# Shaping a minibinder against a DUF3795 protein

The target was a bacterial protein containing DUF3795, a domain of unknown function. The site considered here was a stretch of helices with an adjoining loop, where hydrophobic, polar and charged side chains lay close together.

Target sequence: MSNELIAYCGLYCGACSFKVGFEENNMEHIISMPSIYDNFKNTPPEFCPGCRLENQCGDCDIRTCARDKKIEYCSLCDDFPCVKLMNFTSDGKPHHAKSIENLILLKDIGEEKWLEVQQEKWKCKCNTKYSWYMTKCVNCKE

The starting minibinder, 81 residues long: SEEIVAELARLADESTDEPDEIVAKALRRLERRVSIREQLIAFTRFLMFFIARNGPPSERQLEMLAELRARYKADEARRRQ

Computed backbone of the complex, before any changes:
């Protein structure tokens, strides 16, 4: 089974507020975001069920490429790291900058251990999930 | 790591060397400090920073990246045998 928390590009979807919102069916993460993301509060995008579902979440060149090559994630590609992925890591979004590093680790330690590492990284001591968009835990307010 | 990339970026900004020499020095610094996997991560981030400030990469800069990629794949193949 492909793990829906692992994006083709190496993002950990468990740290995505839109995936958390999809899984928990609530707006708690969106409401709690820093003010620089107020546009999401006023005109929230659709929650994301994960990038591996057919015809879900707008267009993504990396997802299309990986599906065409029939690979589970980009570090399995012979051309890794490719220009598409390098451009993605440089688009100004901090969590995108980690994609190549994440993908190398994923291939090295496998999906199960990788998910454990990512889950612990993005979990508050109170067991509430952090996200790429948040500087504070929604529960602890810290 | 992010610290290494920031250091390389600062050194590039301070340098009066030719662009290809700046990039070559950055790669040599990485080769002496970190594993091949970390070299690939840090160099790709540095190169994208450098290209954004200095324009499209030269043929030599692309060759450096290709050589690093080849070394990474060779190292990976050895680890899997």
């Amino acid at each position: 089974m492909s793990n829906e928390l692992i994006a083709y590009c190496g993002l950990y979807c468990g740290a995505c507020s839109f995936k958390v919102g999809f899984e928990e069916n609530n707006m708690e993460h969106i409401i709690s975001m820093p003010s620089i993301y107020d546009n999401f509060k006023n005109t929230p995008p659709e929650f994301c069920p994960g990038c591996r579902l057919e015809n879900q979440c707008g267009d993504c060149d990396i997802r299309t490429c990986a599906r065409d090559k029939k690979i589970e994630y980009c570090s399995l590609c012979d051309d890794f790291p490719c220009v598409k992925l390098m451009n993605f890591t440089s688009d100004g979004k901090p969590h995108h900058a980690k994609s190549i590093e994440n993908l190398i680790l994923l291939k090295d330690i496998g999906e199960e251990k990788w998910l454990e590492v990512q889950q612990e990284k993005w979990k508050c001591k109170c067991n509430t999930k952090y996200s790429w968009y948040m500087t504070k835990c929604v529960n602890c307010k810290e | 790591s992010e610290e290494i990339v920031a250091e390389l970026a600062r050194l590039a900004d301070e340098s009066t060397d030719e662009p290809d020499e700046i990039v070559a020095k950055a790669l040599r610094r990485l080769e002496r400090r970190v594993s091949i996997r970390e070299q690939l991560i840090a160099f790709t981030r540095f190169l994208m920073f450098f290209i954004a400030r200095n324009g499209p990469p030269s043929e030599r800069q692309l060759e450096m990246l290709a050589e690093l990629r080849a070394r990474y794949k060779a190292d990976e193949a050895r680890r899997r045998q």

Every structure here, and every gain, loss or tie, was computed rather than measured. Each round was compared with the parent, meaning the best design up to that point. The first parent was the starting sequence, which could not be placed on the target with any confidence.

## Arginines, lysines and their neighbours on binder helices 3 and 4

Round 1 made the edit Lys73→Arg in the binder's helix 4, and predicted binding was about the same. Arg73 formed a hydrogen bond to the backbone of the target's Asp78, in the loop. Arginine's guanidinium group is well suited to backbone oxygens, but the contact brought no clear advantage, and the parent kept its lysine.

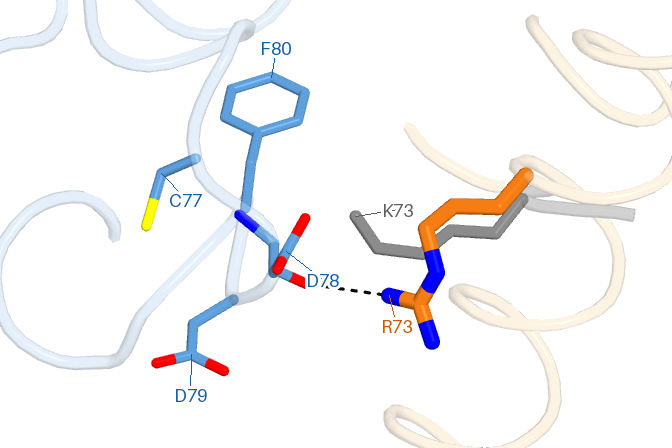
Lys73→Arg beside the target's Asp78, Asp79 and Phe80, with the old side chain in gray, the new one in orange and target residues in blue. These views use one predicted model apiece and draw its polar contacts as dashes; the text goes by what most predictions agree on, which may be fewer bonds.

When Arg45→Met was introduced into helix 3 in round 2, the modelled complex was essentially no tighter or weaker. A positive charge gave way to a flexible hydrophobic chain, but neither version had a reliable position on the target. The edit was not kept.

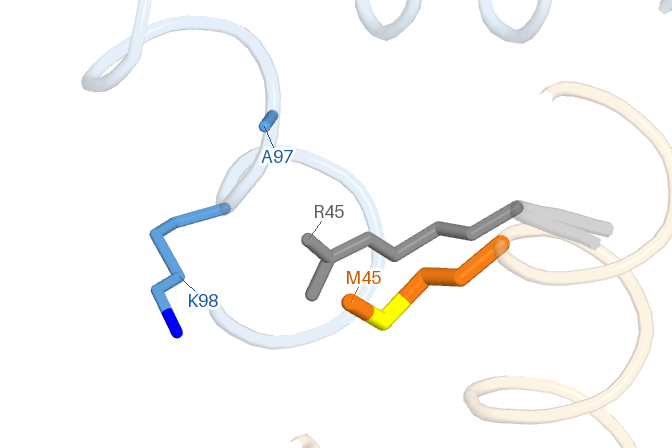
Arg45→Met with the target's Ala97 and Lys98.

In round 3, the sequence containing Arg80→Val was predicted to bind about as tightly as the parent. A small, branched side chain near the end of helix 4 left the binding geometry unresolved, and the arginine stayed.

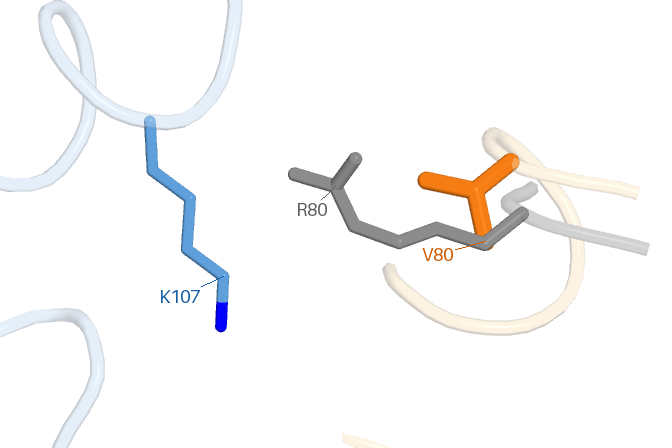
Arg80→Val with the target's Lys107.

Round 4 tried Arg37→Trp, early in helix 3, and the computed outcome was a loss. Tryptophan offers a broad surface for packing but cannot form a salt bridge. Without a trustworthy complex, the effects of added bulk and lost charge could not be told apart.

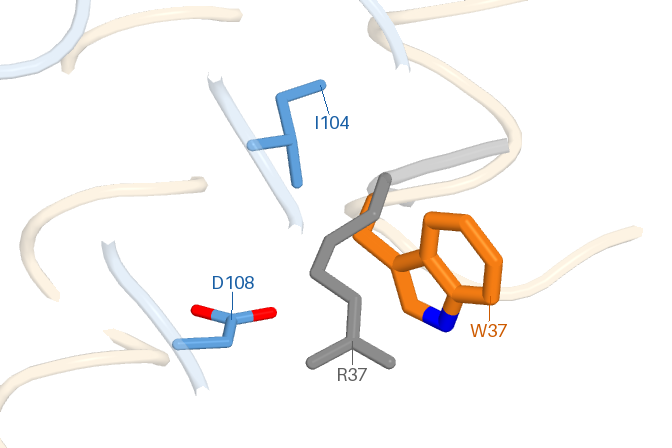
Arg37→Trp with the target's Ile104 and Asp108.

With Leu40→Glu/Arg45→Gly/Tyr72→Phe applied in round 5, predicted binding was reduced. Helix 3 received an acid in place of a hydrophobic residue, plus a glycine, which tends to loosen helices, while helix 4 lost a hydroxyl group. The binder's placement remained uncertain, and no single edit could be blamed.

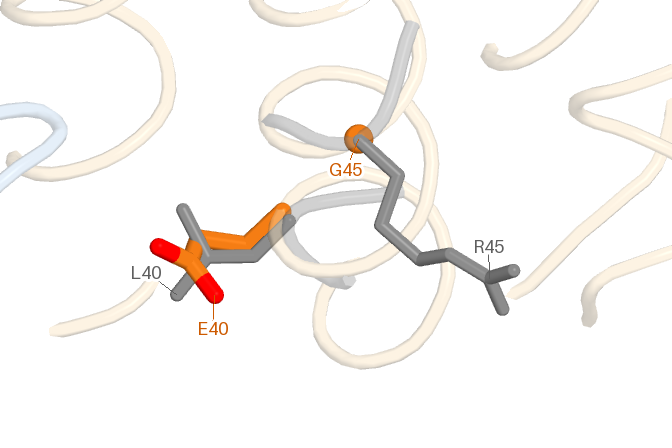
Leu40→Glu/Arg45→Gly, with the old binder overlaid on the new pose and no target residue near enough to draw.

When round 6 introduced Arg37→Tyr, the complex was predicted to be weaker. There were again no dependable contacts to inspect. Still, two different aromatic residues had now fallen short at this helix 3 position, suggesting that arginine's charge or flexibility was useful there.

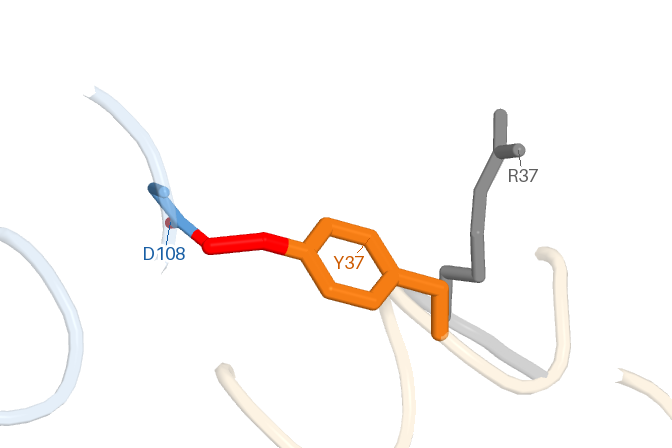
Arg37→Tyr with the target's Asp108, the old binder overlaid on the new pose.

The round 7 sequence, containing Arg80→Asp, bound with roughly unchanged tightness in the prediction. Reversing the charge did not settle the binder into a definite position. Since arginine, valine and aspartate fared alike, this end of helix 4 seemed to matter little.

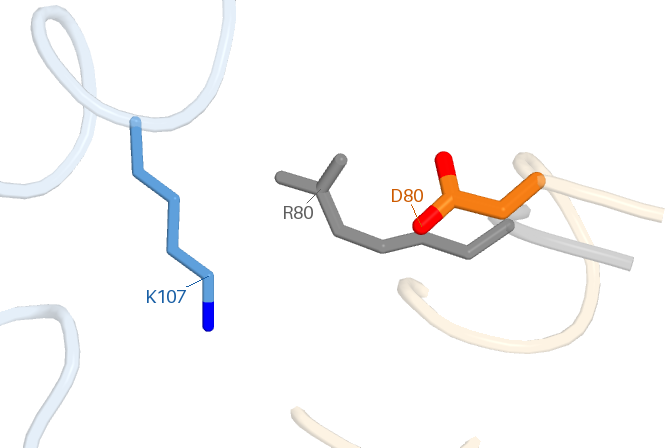
Arg80→Asp with the target's Lys107.

In round 8, the outcome of Arg69→Phe was a loss in predicted engagement. The edit replaced a charged hydrogen bond donor in the middle of helix 4 with a nonpolar ring. The model was too uncertain to show why that hurt.

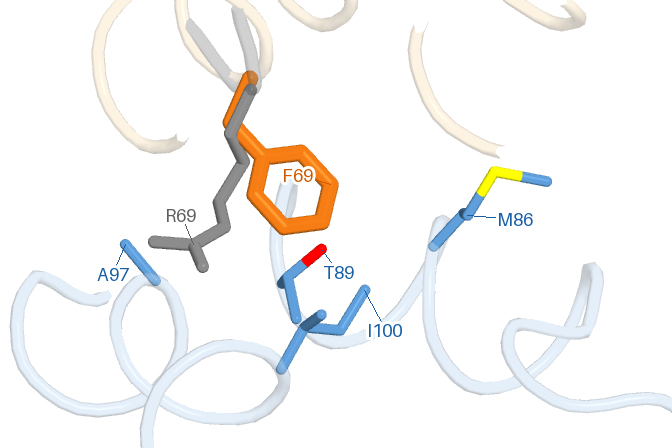
Arg69→Phe with the target's Met86, Thr89, Ala97 and Ile100, the old binder overlaid on the new pose.

With Arg45→Ile/Met48→Ile/Arg69→Tyr applied in round 9, expected binding fell. Helix 3 gained two β-branched isoleucines, and helix 4 again received a ring at position 69. This extra hydrophobic character produced no well-defined interface, and the three effects could not be separated.

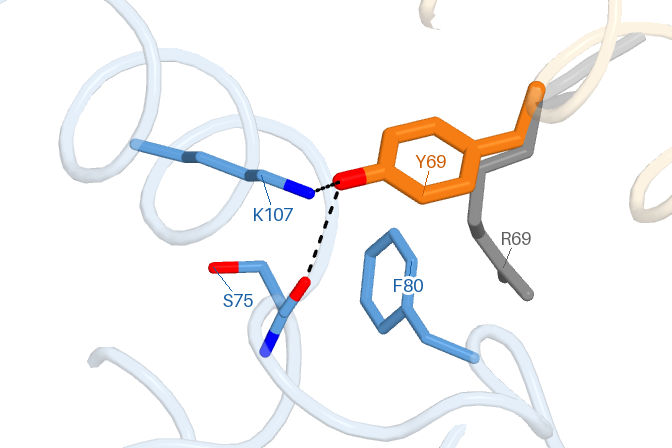
Arg69→Tyr with the target's Ser75, Phe80 and Lys107, the old binder overlaid on the new pose.

When Arg37→Leu/Leu40→Met/Leu65→Asp went in for round 10, the modelled complex was weaker. Losing Arg37 from helix 3 had been costly before, but the neighbouring methionine or the new acid in helix 4 could also have contributed. No reliable structure was available to decide among them.

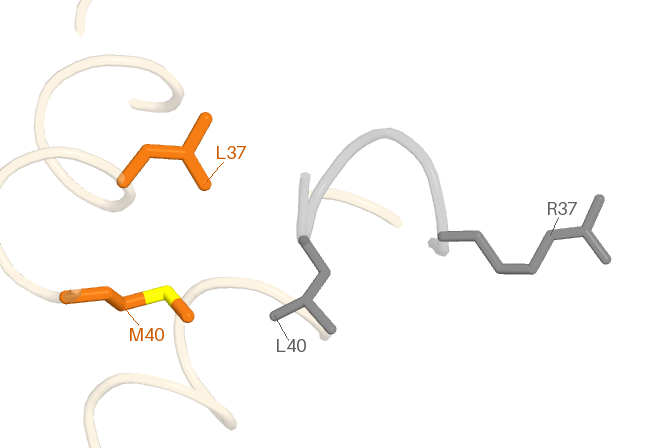
Arg37→Leu/Leu40→Met, with the old binder overlaid on the new pose and no target residue within drawing range.

In round 11, the sequence containing Ile41→Lys was predicted to bind more loosely. Because this edit stood alone, it suggested that this spot on helix 3 preferred a compact hydrophobic group to a long, charged one, although the contacts were unresolved. The starting sequence was still the parent.

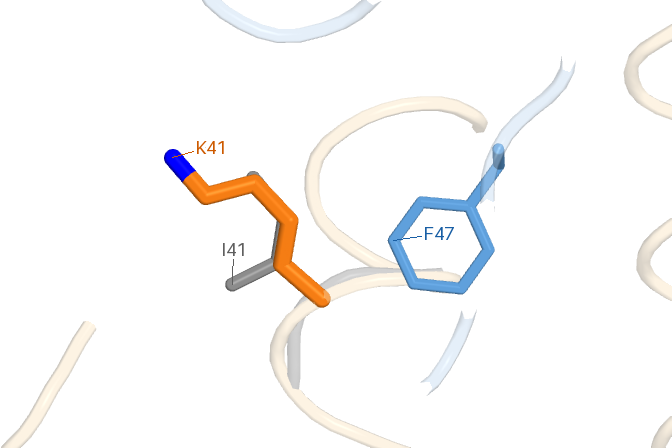
Ile41→Lys with the target's Phe47, the old binder overlaid on the new pose.

## The target surface around Met86 and Ser90

Round 12 combined Met48→Gly/Arg60→Glu/Arg80→Asn, and the outcome for predicted engagement was a large improvement. The binder now had a defined position, with the backbone of Gly48, in helix 3, hydrogen bonding to the target's Ser90. Neither Glu60 nor Asn80, both in helix 4, made consistent contact with the target.

One plausible reading was that removing the methionine side chain let helix 3 approach closely enough for its backbone to reach the serine. However, the glycine was never tested alone, and the other two edits made the binder less positive, which could have acted indirectly. All three were carried forward in the new parent.

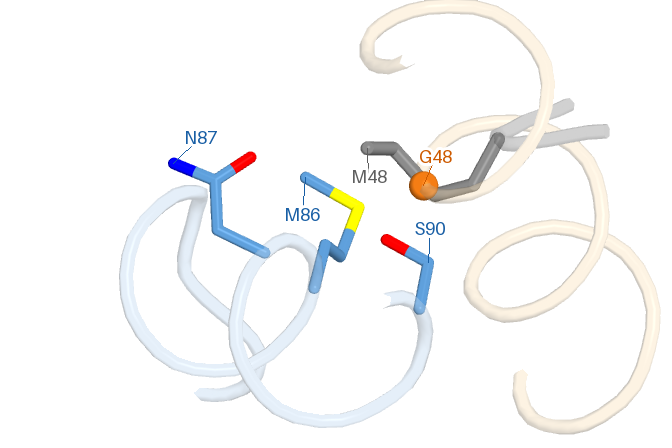
Met48→Gly with the target's Met86, Asn87 and Ser90.

With Thr44→Phe applied to helix 3 in round 13, predicted binding was about maintained. Threonine had rested against the target's Pro81 and Met86, and the larger ring kept both while also reaching Cys82, Leu85 and Ile100. The binder's Arg69 gained packing against Pro81 too.

There were costs elsewhere. The binder's Gly48 lost its hydrogen bond to Ser90, its Leu65 and Glu76 stopped packing against the target's Met86 and Lys107 respectively, and its Lys73 came near the like charge of Lys107. The ring suited this hydrophobic patch, but accommodating it apparently cancelled the benefit, so Thr44 stayed.

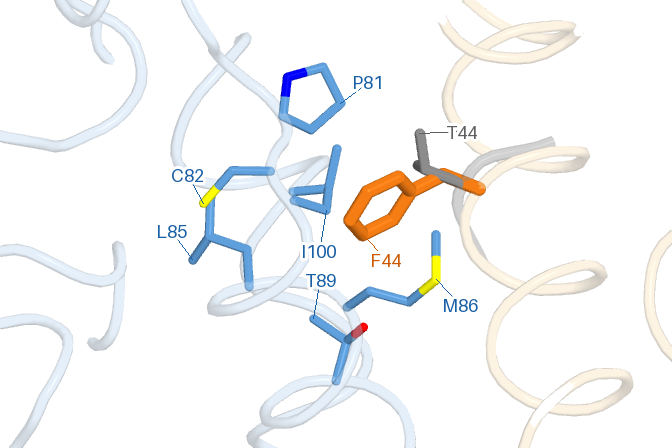
Thr44→Phe with the target's Pro81, Cys82, Leu85, Met86 and Ile100.

## The charged rim at the target's Lys98 and Lys107

When Glu2→Asp was introduced into helix 1 in round 14, the modelled complex was tighter. Both acids formed a salt bridge with the target's Lys98, and the only other contact change was that the binder's Arg45 no longer lay against the target's Ala97. A shorter side chain may give up less freedom on pairing, but the contacts did not explain the gain. Asp2 became part of the parent.

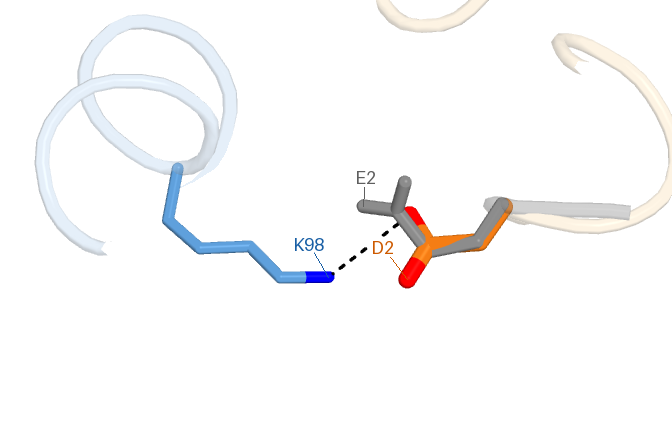
Glu2→Asp with the target's Lys98.

The round 15 sequence, containing Asp2→Ala/Arg69→Met/Glu76→Asp, was expected to bind about as tightly as that parent. Alanine gave up the salt bridge to the target's Lys98. In helix 4, Arg69 had leaned on the target's Asp79 and Phe80, whereas methionine found the nonpolar Pro81, Cys82 and Met86. Asp76 preserved the salt bridge to the target's Lys107 without the glutamate's close approach to the negatively charged Asp108.

The binder also shifted. Its Leu40 moved from the target's Pro81 to Ile100, and its Thr44 left Pro81 and Met86. Meanwhile its Arg45 paired with the target's Glu101, and its Ile51 met Ser90. These exchanges appeared to balance, and none of the edits was kept.

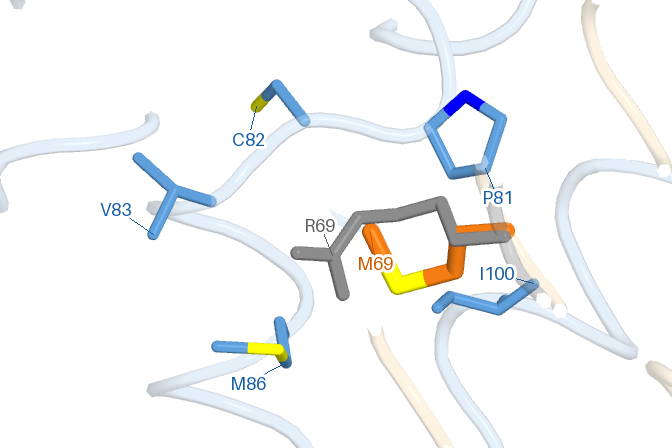
Arg69→Met with the target's Pro81, Cys82, Val83, Met86 and Ile100, the old binder overlaid on the new pose.

## The hydrophobic patch at the target's Pro81, Met86 and Ile104

In round 16, the outcome of Leu40→Tyr/Ile41→Pro/Gly48→Ala, all in helix 3, was a large loss in predicted binding. Leu40 had nestled against the target's Pro81 and Ile104, while tyrosine instead hydrogen bonded to the backbone of Phe80. Ile41 had covered the target's Glu101 and Ile104, but proline only grazed Ile104. Ala48 touched the target's Ile100 in place of glycine's hydrogen bond to Ser90.

As the binder moved, its Asp2 lost the target's Lys98, and its Arg37 lost both the packing against Ile104 and a salt bridge to Asp108. New contacts from binder Arg45 to Glu101 and Ile104, and from binder Ile51 to Met86, did not compensate. Proline was a natural suspect because it interrupts a helix's hydrogen bonding, though its effect was not isolated. The parent was unchanged.

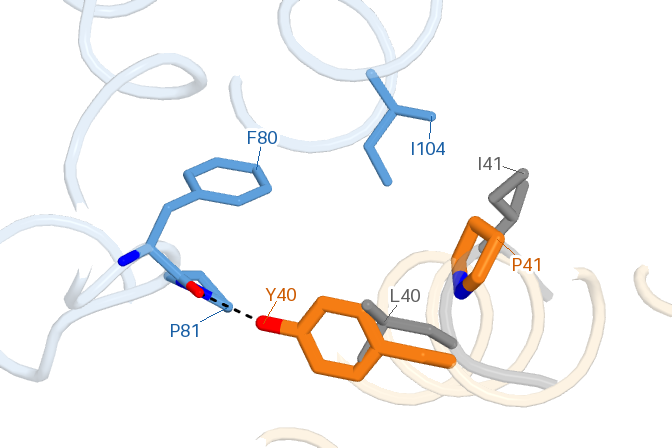
Leu40→Tyr/Ile41→Pro with the target's Phe80, Pro81 and Ile104, the old binder overlaid on the new pose.

With Leu65→Val applied to helix 4 in round 17, predicted binding was enhanced. Leucine had pressed against the target's Met86, whereas the shorter valine only brushed Pro81 and Met86. Over on helix 3, the binder's Arg45 gained a hydrogen bond to the backbone of the target's Ala97. Trimming the side chain while keeping it nonpolar may have let the helices sit more comfortably, and the edit was kept.

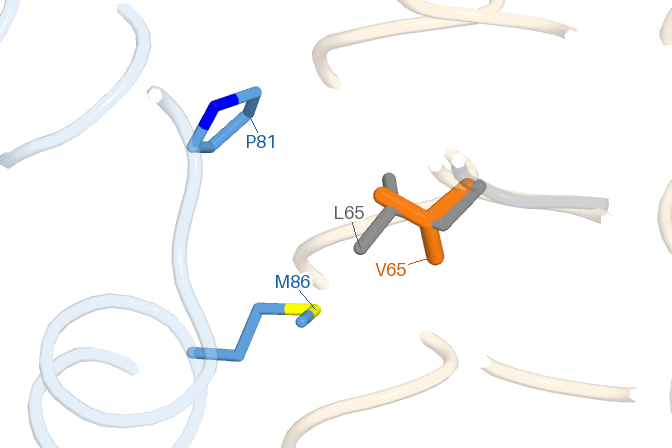
Leu65→Val with the target's Pro81 and Met86.

## The whole interface

The best design overall came from round 17 and carried Glu2→Asp/Met48→Gly/Arg60→Glu/Leu65→Val/Arg80→Asn. It ranked far above the starting sequence in predicted binding, and its interface was modelled with confidence.

Its sequence: SDEIVAELARLADESTDEPDEIVAKALRRLERRVSIREQLIAFTRFLGFFIARNGPPSEEQLEMVAELRARYKADEARRNQ

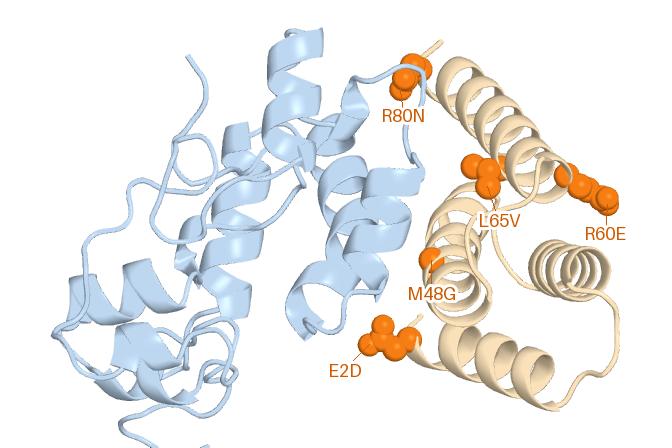
The whole final complex, with the target in pale blue, the binder in pale orange and the side chains that differ from the start as orange spheres.

The predictions favored a binder that laid helix 3 across the target's hydrophobic patch using moderately sized side chains. The binder's Leu40 and Ile41 gathered around the target's Ile104, with Leu40 also reaching Pro81, while its Thr44 and Leu47 met Met86. Further along, the backbones of binder Gly48 and Phe49 hydrogen bonded to the target's Ser90. Glycine appeared to suit position 48, although it was only ever changed alongside other residues, and valine was preferred to leucine at position 65.

Around that centre, the favored design offered complementary charges and hydrogen bond donors. Its short, acidic Asp2 paired with the target's Lys98, its Arg37 with Asp108, and its Glu76 with Lys107. The long, basic binder residues Arg45, Arg69 and Lys73 reached the target's backbone at Ala97, Phe80 and Asp78 respectively. This rim had some latitude, since one shifted variant tied its parent without Asp2 or Arg69.

The predictions disfavored aromatic rings at binder positions 37 and 69 and lysine at 41, though those comparisons rested on uncertain structures. They also went against combinations that put an acid at 40 or 65, and strongly against the one that put proline inside helix 3. Extra bulk at 44 bought nothing overall. What they favored was an intact helix with room to lie close to the target, modest hydrophobic side chains in the middle, and matched charges at the edges.